# Substitutions in a minibinder against a spider metalloendopeptidase

The binder covered a surface of an Araneidae metalloendopeptidase formed by the target's extended N-terminal segment and a neighbouring hydrophobic patch with charged residues at its rim. The first strand of the 65-residue minibinder paired with that segment through backbone hydrogen bonds, and its helix lay across the patch. All structures and outcomes described here were predicted by computation, and none was tested in an experiment.

Target sequence: MKRWSGRFPAEIDDGRHYTFYYKLERSLNPYRTRIEEAMEEIESHSRIQFEPRRRQKCYLTLTKRDGCWFEGSGECRTRISLGMDCTEFGTILHELLHAIGFEHEQNRPDRSDYIIINWRNIEDENRDQFKKLRPGKYDWMDFHIDFGSIMMYESYAFSRNGKMTIQRKDGEEIEDNEELSLWDIEKLKLL

Starting binder sequence: RRRYPVEVYSFDVRDPSDGRDYYDIRVYVRDRDGDVVGSSRARIPAEQDLTRFTIYRMLDRVRLR

Each variant was built from and compared with the reference, meaning the best design up to that point. The starting binder was the first reference.

## Arg52→Ser + Phe53→Leu + Tyr56→His

When Arg52→Ser + Phe53→Leu + Tyr56→His was made, predicted binding went down sharply. In the reference helix, Arg52 lay against target Trp4, Phe8 and Gly101, Phe53 against a group including target Phe102, Tyr138 and Met141, and Tyr56 against one including target Phe8, Tyr18 and Ile100. The variant could not be placed reliably on the target. Its smaller side chains probably covered the hydrophobic patch poorly, although their separate effects were unresolved.

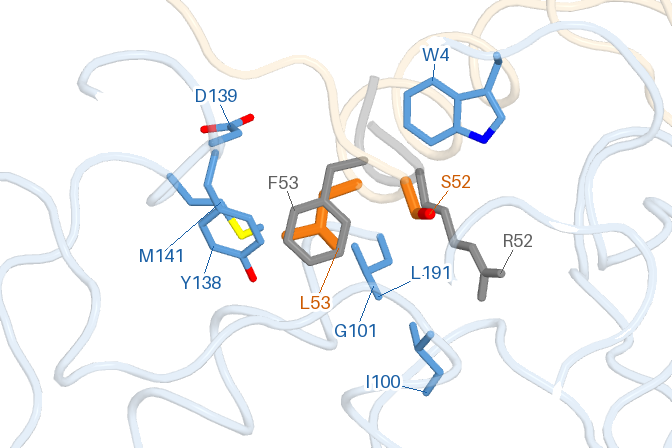
Arg52→Ser and Phe53→Leu near target Trp4, Gly101, Tyr138 and Met141, with old side chains gray, new ones orange and target residues blue. Only one of the repeated predictions is pictured each time, with dashes for its possible hydrogen bonds; a bond that most other predictions lack is treated as absent in the text.

## Arg3→Glu

Against the target, Arg3→Glu made for a worse predicted binder. Arg3, in the binder's N-terminal loop, had formed a hydrogen bond with target Thr19 and a salt bridge with target Glu51. Glutamate lost both and instead touched target Glu11, close to the acidic Asp13 and Glu51. Charge repulsion probably outweighed the hydrogen bonds gained elsewhere.

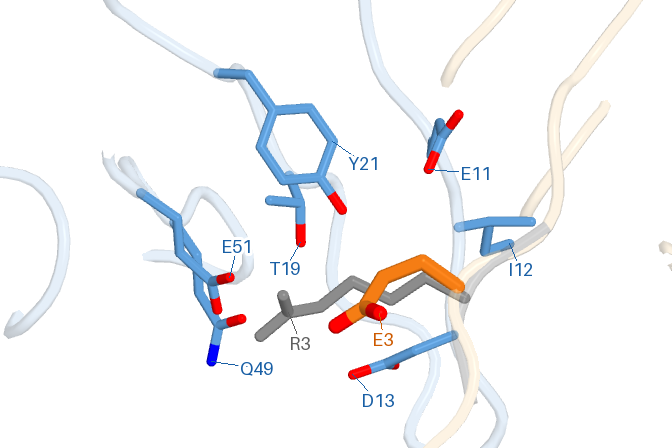
Arg3→Glu beside target Glu11, Asp13, Thr19 and Glu51.

## Tyr4→Ile + Phe53→Ile + Arg63→Tyr

With Tyr4→Ile + Phe53→Ile + Arg63→Tyr introduced, the model showed much looser binding. Binder position 4 kept its backbone pairing with target Ile12, and position 63 still only grazed target Arg16. Ile53 retained target Tyr138 and Met141 and reached Asp139, but lost Gly101, Phe102 and Leu191. This suggested that a branched aliphatic group could not replace the ring, though the substitution was not isolated.

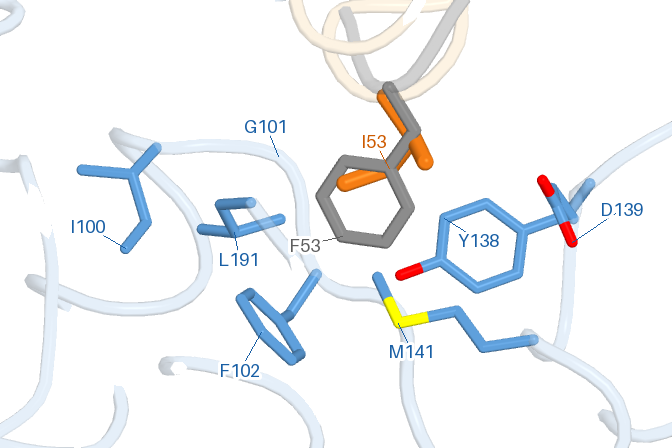
Phe53→Ile among target Gly101, Phe102, Tyr138, Met141 and Leu191.

## Leu64→Ile

Introducing Leu64→Ile kept the binder's predicted affinity about the same. Leucine in the C-terminal loop rested on target Asp14, and isoleucine touched Asp13 as well. Exchanging similar hydrocarbon side chains beside acidic residues presumably offered little, and the reference was retained.

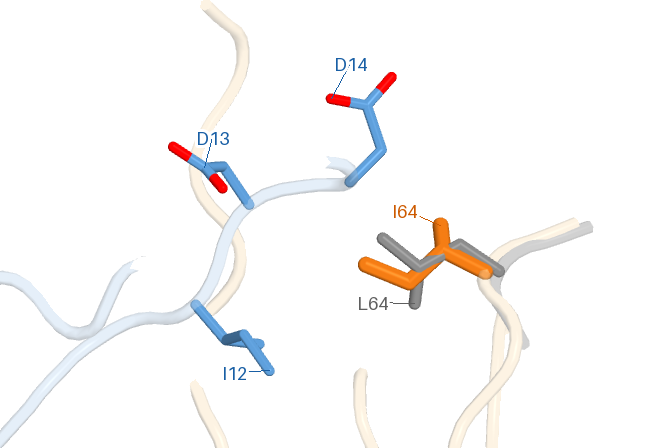
Leu64→Ile next to target Ile12, Asp13 and Asp14.

## Leu59→Tyr

For the binder in complex with the target, Leu59→Tyr was predicted to be an affinity-reducing change. The helix leucine had packed against target Ile12 and Tyr18. Tyrosine kept these neighbours, reached target Arg16 and formed a hydrogen bond to the backbone of target Asp13. The added contacts did not explain the decline.

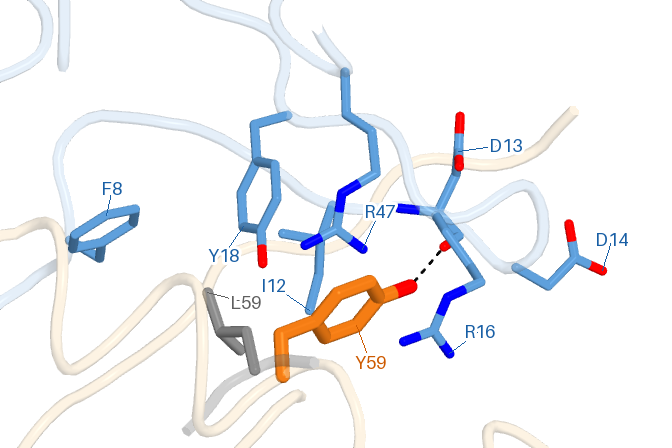
Leu59→Tyr with target Ile12, Asp13, Arg16 and Tyr18.

## Phe53→Asp

In this binder, Phe53→Asp greatly reduced modelled binding. The ring's contacts with target Gly101, Phe102, Tyr138, Met141 and Leu191 all disappeared, leaving the aspartate against target Asp139. This single substitution showed the importance of binder position 53, probably because a short, charged side chain could not fill the largely nonpolar pocket.

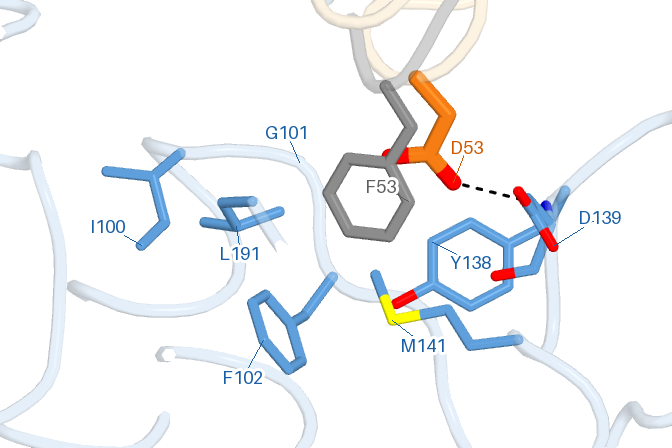
Phe53→Asp among target Phe102, Tyr138, Asp139, Met141 and Leu191.

## Arg2→Tyr + Tyr4→Val

When Arg2→Tyr + Tyr4→Val was made, computed binding went down. Either residue at binder position 2 only brushed target Ile12, Asp13 and Asp14. Val4 preserved the strand's backbone hydrogen bond with target Ile12 and added packing against it. These contacts gave no clear reason for the loss.

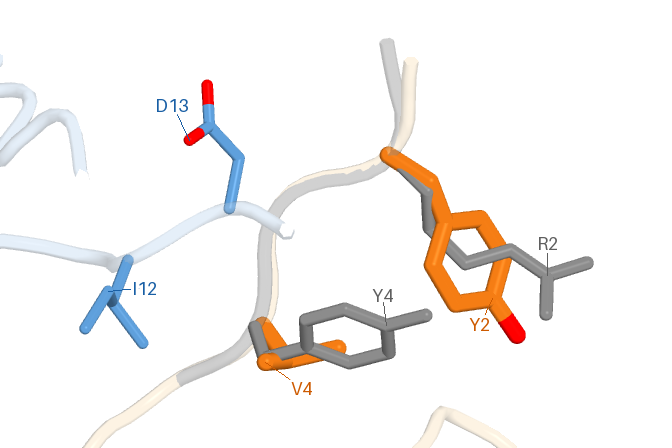
Arg2→Tyr and Tyr4→Val near target Ile12 and Asp13.

## Tyr4→His + Glu7→Phe

Against the target, Tyr4→His + Glu7→Phe made for a far worse binder in the model. On the first strand, Tyr4 had paired with the backbone of target Ile12, while Glu7 formed a salt bridge with target Arg7 and a hydrogen bond to its backbone. No dependable bound arrangement emerged for the variant. Phenylalanine could not have supplied those polar interactions, but the histidine may also have contributed.

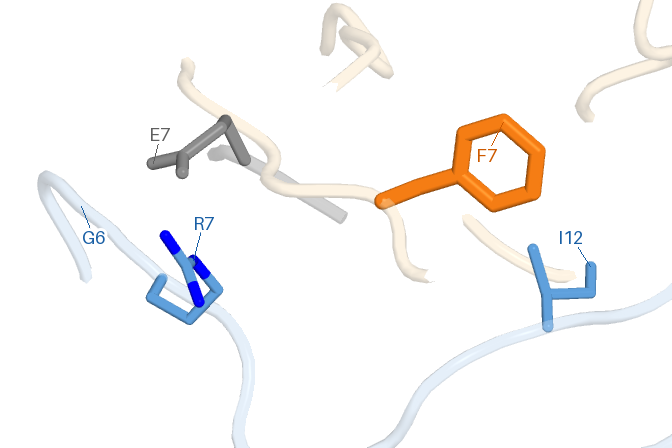
Glu7→Phe near target Gly6, Arg7 and Ile12, with the variant laid onto the earlier design's pose.

## Pro5→Ala + Arg52→Leu

With Pro5→Ala + Arg52→Leu introduced, the prediction was tighter binding, and this variant became the reference. Ala5 touched target Arg7 as proline had. Leu52 gave up arginine's hydrogen bond to the backbone of target Ala99, but kept target Trp4, Phe8 and Gly101 and added Phe20 and Ile100. Leucine plausibly suited this hydrophobic site better than a charged group. Binder Arg3 also gained a hydrogen bond to target Tyr21, and neither substitution could be credited alone.

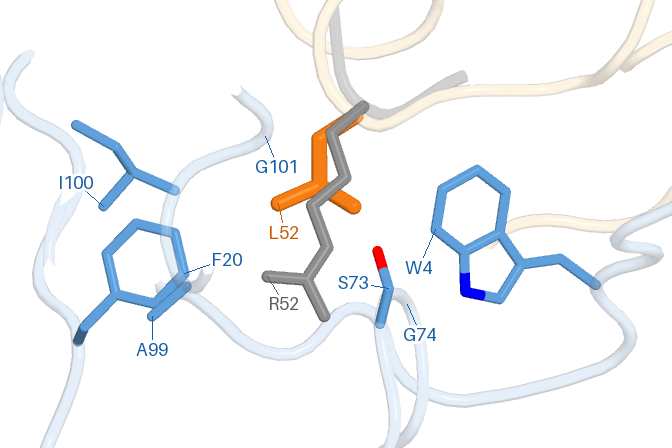
Arg52→Leu among target Trp4, Phe20, Ala99, Ile100 and Gly101.

## Glu47→Arg + Leu52→Phe + Phe53→Glu

Introducing Glu47→Arg + Leu52→Phe + Phe53→Glu lowered the predicted affinity. The backbone hydrogen bond from binder loop position 47 moved from target Lys137 to Arg134, and binder Asp49 lost its salt bridge with that lysine. Phe52 kept leucine's contacts and added target Pro9. Glu53 left the hydrophobic pocket for target Trp140 and the like-charged Asp139, a likely but unisolated cause of the decline.

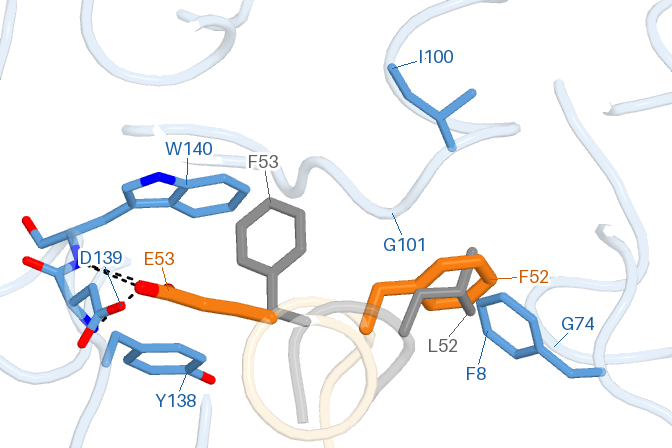
Leu52→Phe and Phe53→Glu with target Phe8, Ile100, Asp139 and Trp140.

## Ile55→Val

In the modelled complex, Ile55→Val was an affinity-enhancing change, and it was carried into the reference. Both side chains packed from the helix against target Trp4 and Phe8. Elsewhere, binder Glu7 gained packing with target Arg7, while binder Gln48 and Arg57 lost packing with target Gly136 and Asp139, respectively. The smaller valine may have fitted the aromatic rings more comfortably, but the contacts did not establish this.

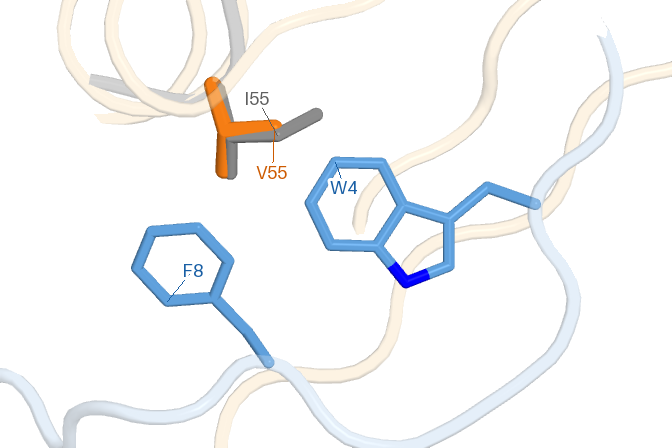
Ile55→Val beside target Trp4 and Phe8.

## Glu7→Ser + Val8→Ile + Leu50→Phe

In this binder, Glu7→Ser + Val8→Ile + Leu50→Phe reduced predicted binding. Ser7 no longer reached target Arg7, whereas Ile8 kept valine's contacts and the loop residue Phe50 stayed on target Trp4. Binder Leu52 lost target Trp4 and Phe20, and binder Ser10 lost its hydrogen bond to the Trp4 backbone. Crowding around the tryptophan, the shorter side chain at position 7, or both could have been responsible.

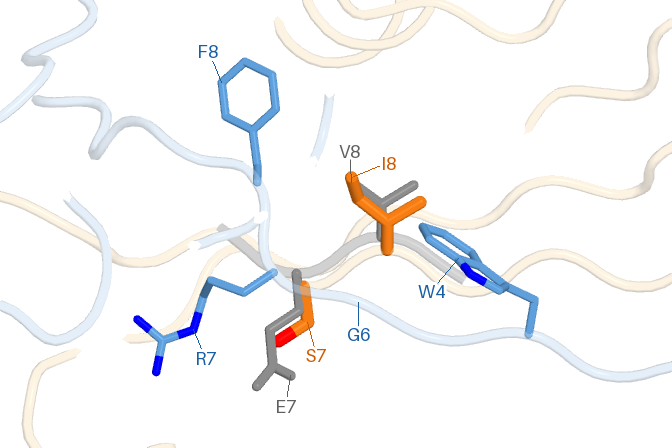
Glu7→Ser and Val8→Ile along target Trp4, Gly6, Arg7 and Phe8.

## Glu47→Tyr + Arg57→Lys + Arg65→Glu

When Glu47→Tyr + Arg57→Lys + Arg65→Glu was made, expected binding fell steeply. In the reference, helix residue Arg57 formed a salt bridge with target Asp139, loop residue Glu47 scarcely met target Pro135, and the terminal Arg65 had no consistent partner. The variant's position on the target was uncertain, and those modest earlier contacts did not account for so large an effect.

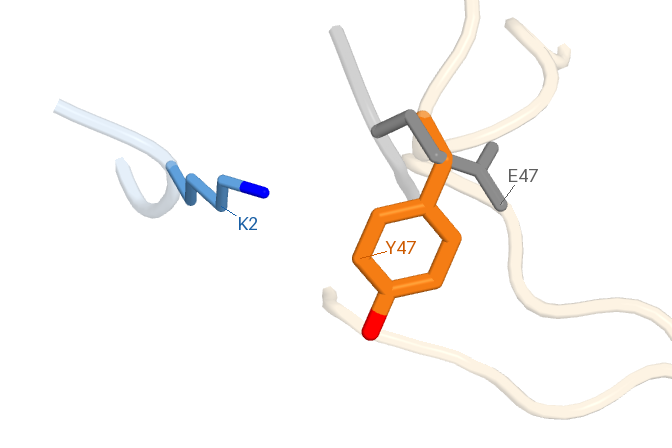
Glu47→Tyr with target Lys2, the variant being superimposed on the earlier design's pose.

## Val6→Ala + Tyr56→Ala + Val62→Ser

Against the target, Val6→Ala + Tyr56→Ala + Val62→Ser made for a much poorer predicted binder. Ala6 kept its strand pairing but lost valine's packing with target Phe8 and Ile12. Ala56 remained on target Tyr18 but lost target Phe8, Leu191 and the hydrogen bond to the Ile100 backbone. Binder position 62 lost its backbone hydrogen bond to target Arg16. Together, the losses suggested that strand pairing needed support from buried side chains.

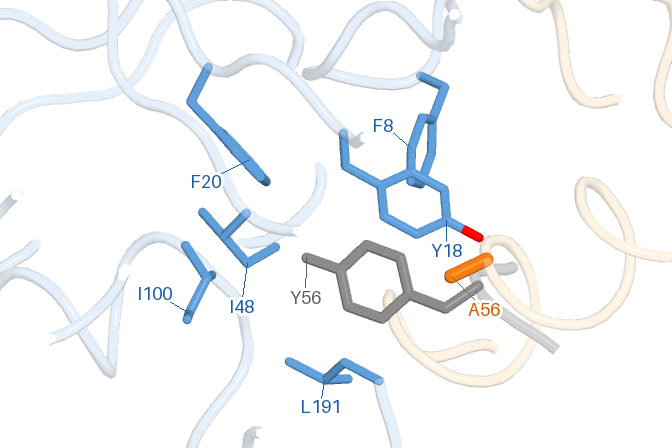
Tyr56→Ala among target Phe8, Tyr18, Ile100 and Leu191.

## Phe53→Arg + Val55→Ile

With Phe53→Arg + Val55→Ile introduced, computed binding was far looser. Arg53 formed a salt bridge with target Asp142 and a hydrogen bond to the backbone of target Asp139, but kept none of phenylalanine's packing partners. The polar contacts apparently did not compensate for the vacated pocket. Ile55 still touched target Trp4 and Phe8, yet it reversed a favorable substitution and may have added to the loss.

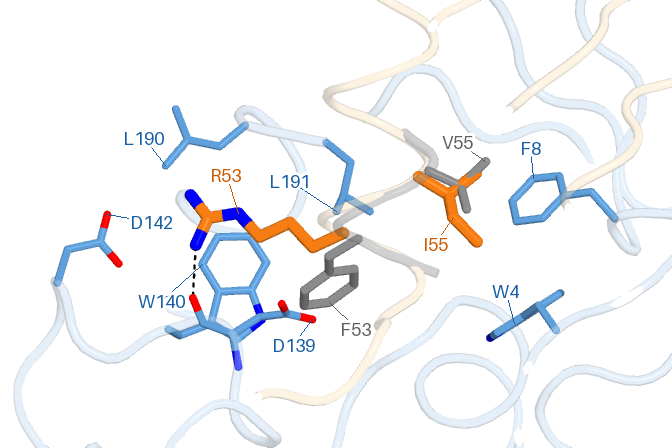
Phe53→Arg and Val55→Ile with target Trp4, Phe8, Asp139, Trp140 and Asp142.

## Phe11→Ala + Leu50→Val + Asp60→Ala

Introducing Phe11→Ala + Leu50→Val + Asp60→Ala raised the predicted affinity, making this variant the reference. Strand residue Phe11 had lacked a stable target contact, and alanine only skimmed target Arg3. Val50 stayed on target Trp4, while helix position 60 exchanged a salt bridge with target Arg47 for packing against target Arg16. Binder Ser10, Tyr23 and Leu52 gained contacts as Tyr4, Val8 and Tyr9 lost others. Smaller side chains may have let the interface settle, but their individual contributions were unknown.

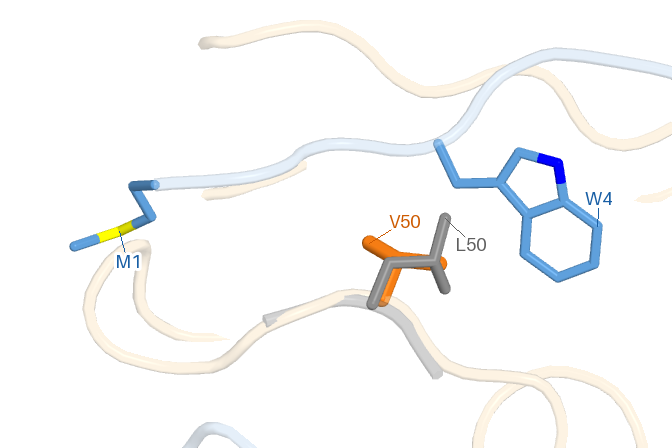
Leu50→Val next to target Met1 and Trp4.

## Pro5→Ala + Phe11→Ala + Leu50→Val + Arg52→Leu + Ile55→Val + Asp60→Ala

The best design overall combined these substitutions. It was predicted to bind far better than the starting binder, and its interface was modelled with confidence.

Final binder sequence: RRRYAVEVYSADVRDPSDGRDYYDIRVYVRDRDGDVVGSSRARIPAEQDVTLFTVYRMLARVRLR

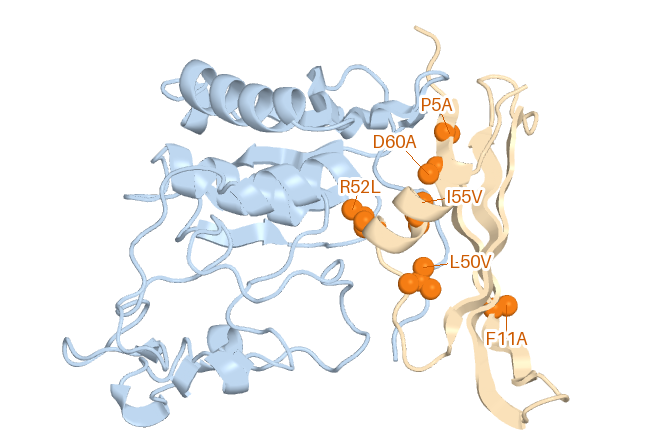
The final complex, with the target pale blue, the binder pale orange and side chains that differ from the start as orange spheres.

## What the predictions favored at this surface

The predictions favored a binder whose strand positions 4, 6 and 8 paired with the backbone of target Ile12, Phe8 and Gly6, and whose helix filled the adjacent hydrophobic patch. Phenylalanine at binder position 53 was the clearest preference, since every variant that replaced it fared worse. Single substitutions also supported valine over isoleucine at 55, leucine over tyrosine at 59, and arginine over glutamate at 3, near target Glu51. Combined substitutions gave less direct support for aliphatic Leu52, aromatic Tyr56, compact Val6 and Val50, acidic Glu7 beside target Arg7, and alanine at binder positions 5, 11 and 60.

The predictions disfavored charged or aliphatic replacements for binder Phe53, negative charge at position 3, and joint truncation of Val6, Tyr56 and Val62. Extra bulk or extra hydrogen bonds did not reliably help, and the favored designs kept the helix's aromatic anchors while placing smaller nonpolar side chains around them.